The target was a molybdopterin-guanine dinucleotide biosynthesis protein from Micrococcales, or possibly one domain of it.

Target sequence: MLIDAIVLSGGRSARLDSVPKSEFTVDGVTLLERTIAAIEGARHIVVVGPQPGRPLPDSVLLAREDPPYSGPVAAIAAGLDALREGFLSPTGRAGDVAEPSEATLVLACDMPQVHLAVGALEQALAAHPDADGVIAVDSGDREQPLAACYRTHAIAEAVARRRAAGPLDSMRVFELIEDLDLRPVIVPAGTTSDVDSWADAARLSALPPTNR

Starting minibinder, 94 residues: MYRALYWIFASDEQPDLEDELRALLDRLAESPAVRVVRLLAREYGPGKRRKGKRRQYFFLLIAFSDREALDAGARAVRRLLAGYPVFASEMEAR

This is the structural model for those sequences.
Amino acid sequence: MLIDAIVLSGGRSARLDSVPKSEFTVDGVTLLERTIAAIEGARHIVVVGPQPGRPLPDSVLLAREDPPYSGPVAAIAAGLDALREGFLSPTGRAGDVAEPSEATLVLACDMPQVHLAVGALEQALAAHPDADGVIAVDSGDREQPLAACYRTHAIAEAVARRRAAGPLDSMRVFELIEDLDLRPVIVPAGTTSDVDSWADAARLSALPPTNR
Amino acid sequence: MYRALYWIFASDEQPDLEDELRALLDRLAESPAVRVVRLLAREYGPGKRRKGKRRQYFFLLIAFSDREALDAGARAVRRLLAGYPVFASEMEAR
């Protein structure tokens, strides 16, 4: 199965004094680096967010929703746009455009243990050829739309429909995906634990980028 | 070089879209400024249509030698696609 990935790294981090979540480290590795490592088998990876403090691998695309901080749906749209444009941009040659992937992983970068979900999501989607995607479900039975693997045509159609109807800014992810046939994937406890506050950072042993 | 990419999502309410796209692309390809035309058509869903509904997408790449050709070609394509859900990307290649 040909898979591309979108990593969302551009949240405001209001509960972390605007320190970028993606730059927190667990065992010296940033949350963004951990997320990219979890999806290194993807054909193309786009990070949607501000320029990271540590360099991205040369093969990883960087994109941004415009205006910045327009919410996760706008960020997913920017990622899908960049995946198509990125196929053109690195070489600039006519005819180099690859077909859309069969699936697109959509991951927030604030879950230090997300690597535990990626294989399960890919396997579950392969087992469900009729589904529009698969979505991680945590121990509270909450669906995690930013820990999910969507059929690329399904998520792209959903974005295209919403974009045709109006602006994507401040749209909730559940509103974007509400009509998709998504199959739940129960993931190990802690897989989708995220860093959203200083209390979360302490609990997950995530350190801020400068420790200053 | 200049490229236009379209990801077009269609329904059975517009059954002639593929034919109309191909006719438009044939006309565009008459210009020497149109260097590449690739159209891919795919159906998606679990097999046979239910209640007459069908989901289909087209992936369309057009490459142009200059900006004026891109602008004219993109206007023609977007006019045909008015009312369809579309991802569109129109850019200069590096």

The site comprised two target helices, around D81 to L88 and H153 to R163, and neighbouring loops. Target P100, A156 and A160 offered nonpolar surface among many charged side chains, and the binder laid a four-stranded sheet across them. All complexes of target and binder were modelled, so the structures and binding outcomes here are predictions rather than measurements.

## Round 1: F9A+F87Q+M91N

Binder F9, on strand 1, lay against target H153, A156, E157 and A160. Binder F87, in a loop, spanned both helices, and M91 on strand 4 touched target E85. Replacing them with alanine, glutamine and asparagine gave a poorer predicted binder, with no reliable placement on the target. Lost hydrophobic surface was the likely cause, though no single mutation could be blamed.

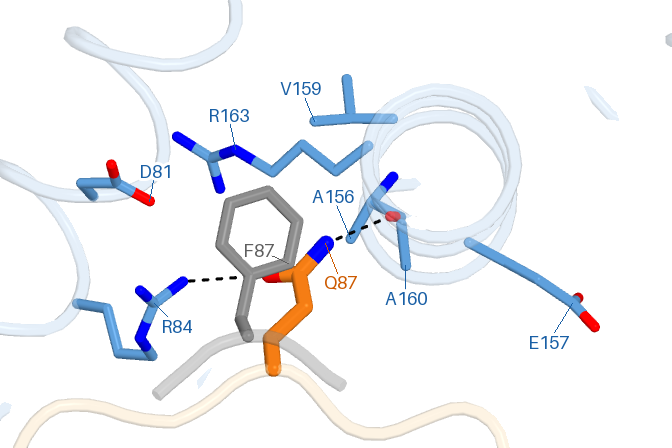
Binder F87Q, with the old side chain gray, the new one orange, and target residues including R84, A156 and A160 blue. Only one of the repeated predictions is pictured each time, with dashes for its possible hydrogen bonds; some don't hold up in repeat predictions, and the text doesn't count them.

## Round 2: P46R+D66S+S89D

In the binder's loops, P46 touched target D130 and D66 had no steady partner, while S89 on strand 4 hydrogen-bonded to target E85. The calculation was indifferent to the three mutations, and the parent sequence stayed. Binder R46 only grazed target D130, and D89 sat near the like charge of target E85. New packing between binder W7 and target H153 may have compensated.

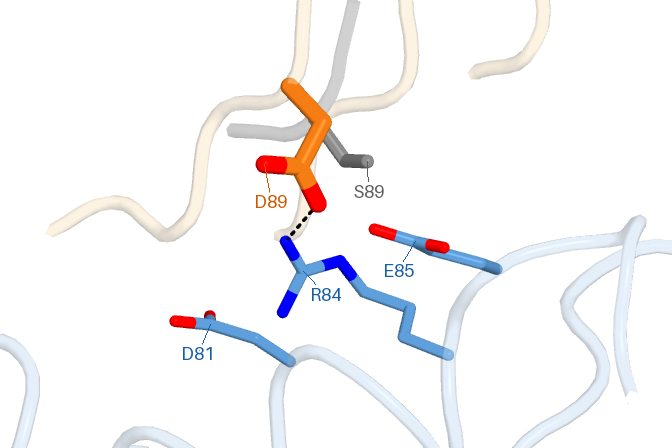
Binder S89D beside target D81, R84 and E85.

## Round 3: L61I

Binder L61, on strand 3, rested on target V97. With isoleucine the modelled interface improved, and this became the parent sequence. I61 itself only brushed target F87, L88 and A98, but binder F59 gained target F87, binder W7 gained target H153, and binder R38 hydrogen-bonded to the backbone of target A98. The beta-branched side chain probably helped by letting its neighbours settle.

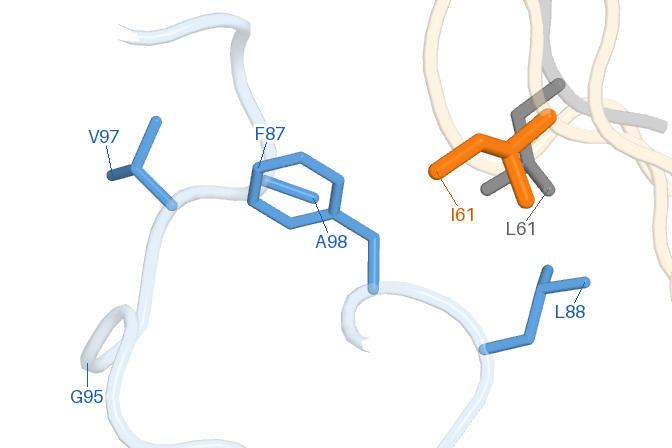
Binder L61I with target F87, L88, V97 and A98.

## Round 4: S89E

Binder S89 now hydrogen-bonded to target R84 and E85. Glutamate in its place was disfavored by the calculation. It formed a salt bridge with target R84 and touched L88, but also lay close to the negative charge of target E85. Binder R38, Y57 and F59 lost contacts along the target's A98 to P100 loop, suggesting that repulsion and disturbed packing outweighed the new ion pair in this pose.

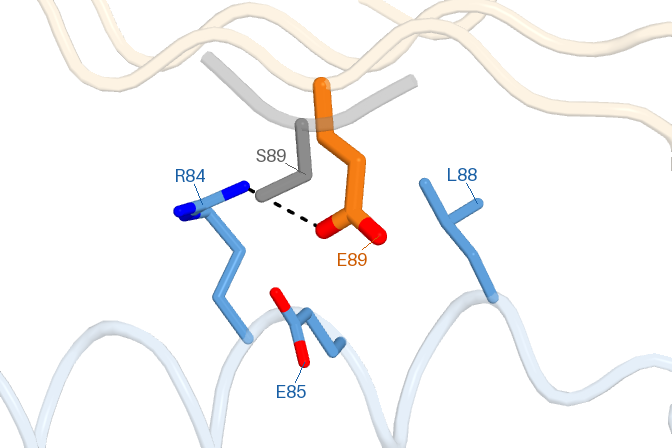
Binder S89E near target R84, E85 and L88.

## Round 5: S89M

Methionine next replaced the serine that bonded to target R84 and E85. The modelled interface was essentially as good as before, and the parent sequence was kept. M89 lay along target R84, E85 and L88, while binder Y57 lost target P100. Nonpolar packing apparently made up for the missing hydrogen bonds.

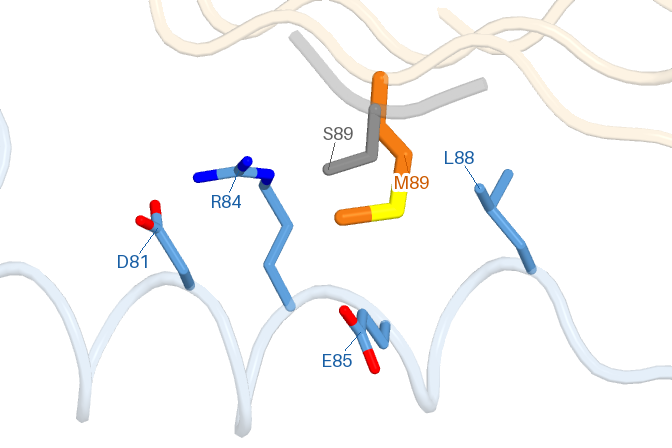
Binder S89M with target D81, R84, E85 and L88.

## Round 6: S89N

The same serine, partner to target R84 and E85, became asparagine. This was a poorer predicted binder. N89 kept a hydrogen bond to target E85 but none to R84. The loop contacts lost in round 4 disappeared again, with binder R38 switching to the backbone of target V97. The amide seemingly gave up part of serine's role without supplying methionine's broader packing.

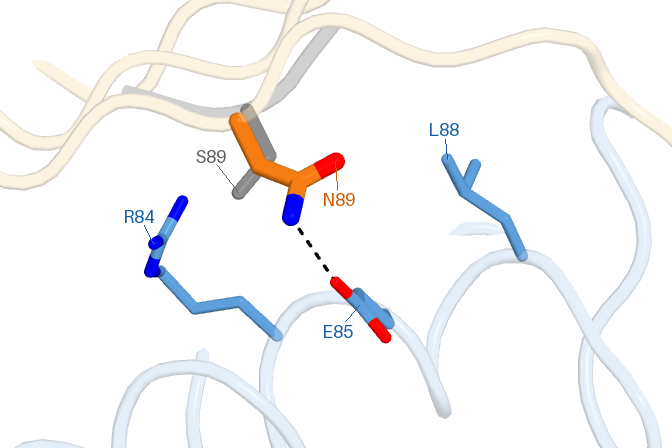
Binder S89N beside target R84, E85 and L88.

## Round 7: F9Y

This mutation added a hydroxyl to the binder ring lying on target H153, A156, E157 and A160. The modelled interface deteriorated sharply, and no dependable pose remained. There were thus no new contacts to inspect, but a snug site floored by alanines would plausibly offer a hydroxyl neither room nor a partner.

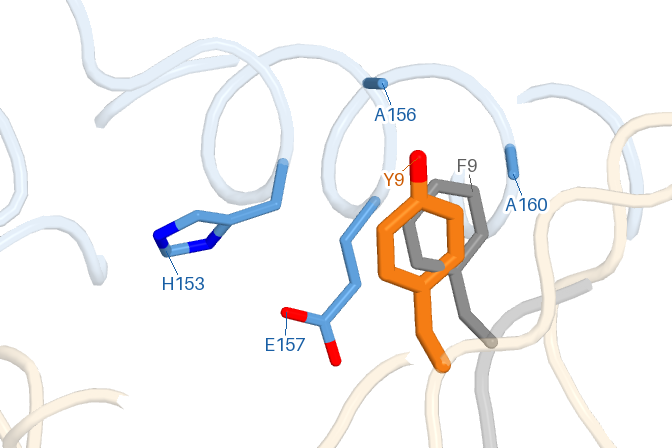
Binder F9Y with target H153, A156, E157 and A160.

## Round 8: K48Y+A93R+R94M

Binder loop residue K48 shared a backbone hydrogen bond with target D179, while the C-terminal A93 and R94 grazed target L88 and P90. The calculation disfavored the combination. The pose shifted, Y48 lay on target D132 instead, and neither terminal residue held a contact. Binder R38, F59 and M91 also lost interactions, so the cost may have been spread across the interface.

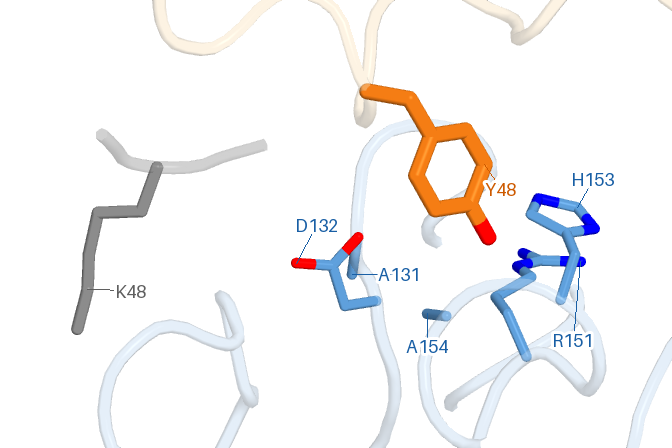
Binder K48Y near target D132, R151 and H153, with the old binder laid onto the new pose.

## Round 9: Y57F

Binder Y57, on strand 3, sat against target P100 and H153. Removing its hydroxyl produced a better predicted binder, which became the parent sequence. F57 kept both partners as the pose shifted. Binder L5 moved from target L88 to E85 and V97, and binder R3 bonded to the backbone of target G95. Local contacts did not explain the gain, although a less polar ring may have been easier to bury.

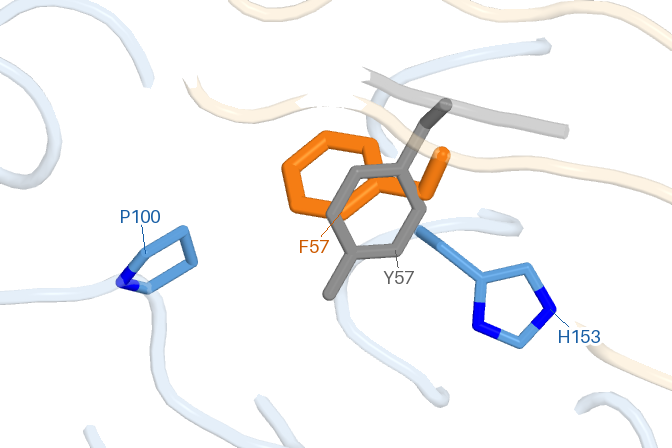
Binder Y57F against target P100 and H153.

## Round 10: R42L+F57W+F59Y

Binder R42, on strand 2, formed a salt bridge with target E99 and a hydrogen bond to the P100 backbone. On binder strand 3, F57 touched target P100 and H153, and F59 covered target V97, E99 and P100. Mutating all three was strongly disfavored by the calculation. In a shifted pose, L42 had no steady partner, W57 added target T152, and Y59 bonded to the backbone of target R84. Losing arginine's polar anchor, enlarging the rings, or both could have been responsible.

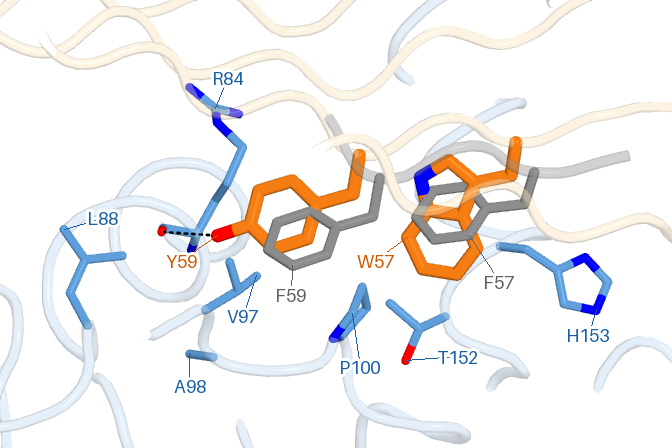
Binder F57W+F59Y with target R84, V97, P100, T152 and H153.

## Round 11: W7Y+F87P+S89E

Binder W7, on strand 1, contacted target R84, P100, T152 and A156. Binder F87 still spanned both helices, and S89 now only skimmed target R84 and E85. The modelled interface improved, and all three mutations entered the parent sequence.

The binder shifted, with Y7 keeping all those partners except target T152, and P87 meeting target R161. E89 lay on target R84 and A160 and formed salt bridges with target R84 and R163, despite the nearby target D81. Glutamate alone had been disfavored in round 4, so the smaller neighbours perhaps let it reach between the two arginines. The individual contributions were not separated.

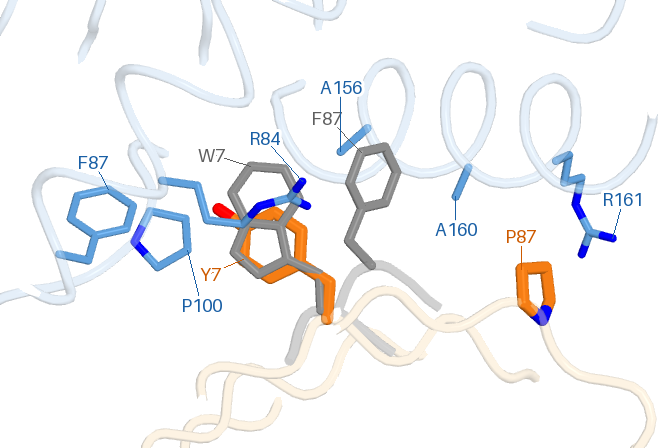
Binder W7Y+F87P with target R84, P100, A156 and R161, the old binder laid onto the new pose.

## Round 12: F9H+K48L+E92S

Binder F9 covered target A156, E157 and A160, K48 held target D179, and E92 on strand 4 grazed target L88. The triple mutant was a far poorer predicted binder and could not be placed with confidence. Given round 7, a polar ring at position 9 was the leading suspect, though the other mutations may have contributed.

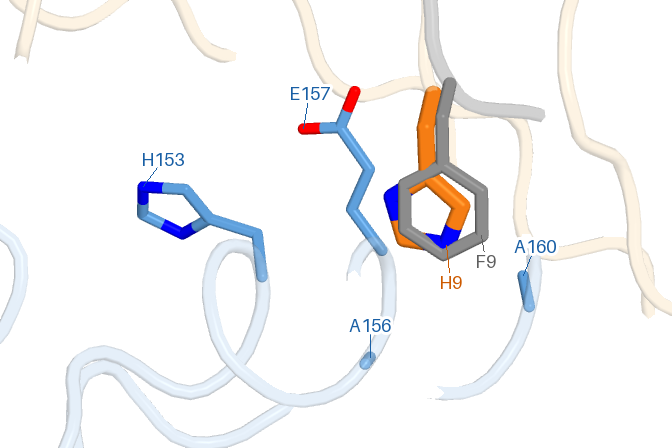
Binder F9H beside target H153, A156, E157 and A160.

## Round 13: R3Q+E89Y+A93L

Binder R3, on strand 1, brushed target L88, and binder A93 rested on it, while E89 paired with target R84 and R163. With these mutations the modelled interface deteriorated greatly. Q3 scarcely reached target G92, and L93 stayed on target L88. Y89 hydrogen-bonded to the backbone of target A156 and A160 but could form neither salt bridge, plausibly the main cost. Binder R49 and M91 also lost contacts.

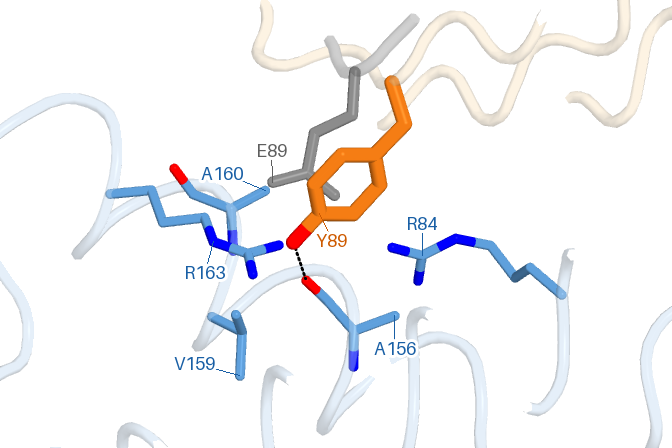
Binder E89Y among target R84, A156, A160 and R163.

## Round 14: Y44E

Binder Y44, on strand 2, lay over target H153 and A154 and hydrogen-bonded to target E157. Glutamate there made a poorer predicted binder. E44 bonded to target H153 but approached the acidic target D132, and binder K48 and R49 let go of target D179. This acid-lined edge probably suited a neutral ring better than another negative charge.

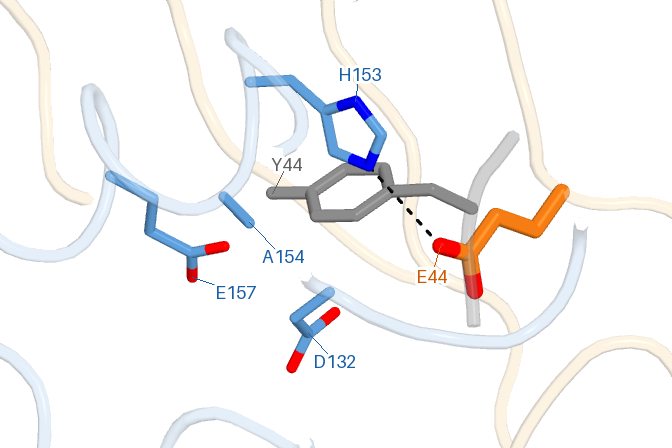
Binder Y44E with target D132, H153, A154 and E157.

## Round 15: F9I+K48M+F57V

Aliphatic side chains replaced binder F9, on target A156, E157 and A160; K48, on target D179; and F57, on target P100 and H153. The calculation disfavored this heavily and yielded no trustworthy pose. Smaller, branched side chains probably could not reproduce the broad contact of two rings, although their effects could not be separated from that of K48M.

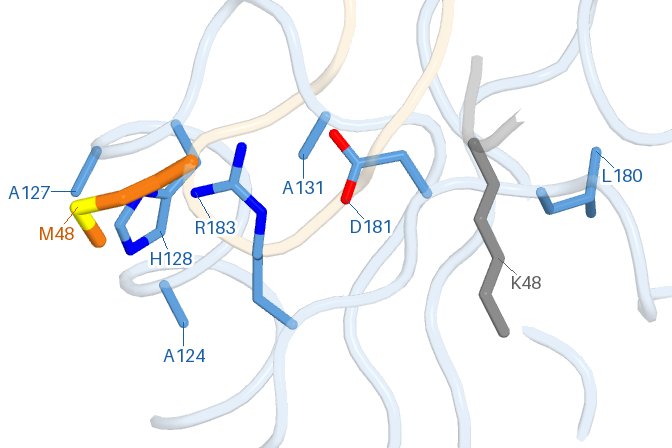
Binder K48M near target H128, L180 and D181, with the variant laid onto the earlier design's pose.

## Round 16: R49H

Binder loop residue R49 formed a salt bridge with target D179. Histidine made neither a better nor a poorer predicted binder, so the parent sequence stood. H49 still leaned on target D179, suggesting that this particular ion pair was dispensable.

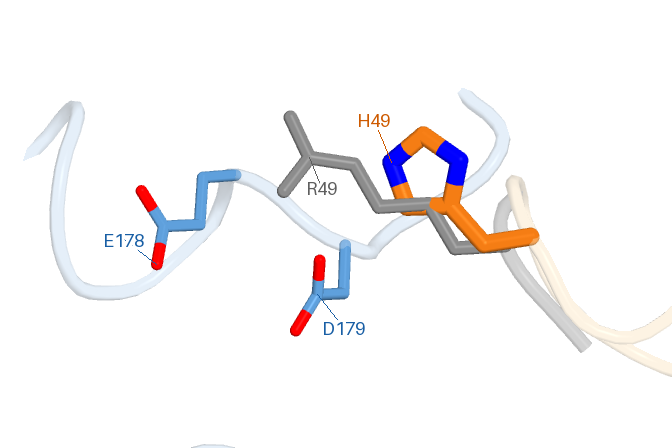
Binder R49H beside target E178 and D179.

## The resulting design

The best design was that of round 11, carrying W7Y+Y57F+L61I+F87P+S89E. It was a far better predicted binder than the start, with a confidently modelled interface.

Final sequence: MYRALYYIFASDEQPDLEDELRALLDRLAESPAVRVVRLLAREYGPGKRRKGKRRQFFFLIIAFSDREALDAGARAVRRLLAGYPVPAEEMEAR

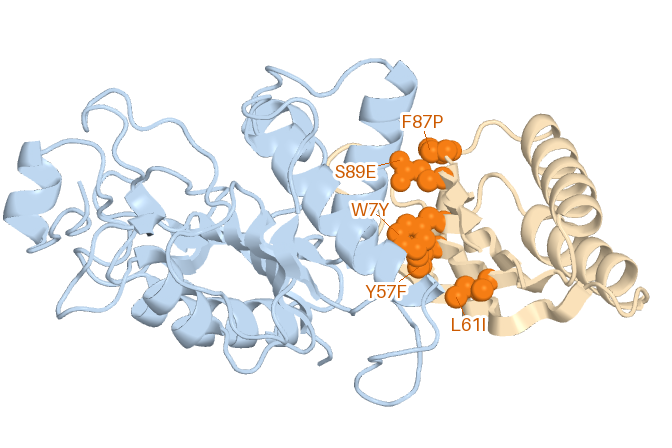
The final complex, with the target pale blue, the binder pale orange, and side chains that differ from the start as orange spheres.

## What the target wants

The predictions favored an aromatic sheet face: phenylalanine at binder position 9 over target A156 and A160, phenylalanine at 57 against target P100 and H153, and tyrosine at 44 reaching target E157. Isoleucine was preferred to leucine at 61, beside target F87. Binder L5, Y7, F59 and M91 added further packing, though none was tested alone.

Around that core, the favored design matched charges, with binder R38, R49, R50, R54 and R55 facing target acids. Glutamate at binder 89 was favored when it arrived with Y7 and P87 and bridged target R84 and R163, but disfavored when it sat beside target E85.

The calculation argued most consistently against replacing binder F9, where even an added hydroxyl was very costly. It also disfavored an acid at binder 44, and combinations that removed the salt bridges of binder R42 or E89 or replaced K48.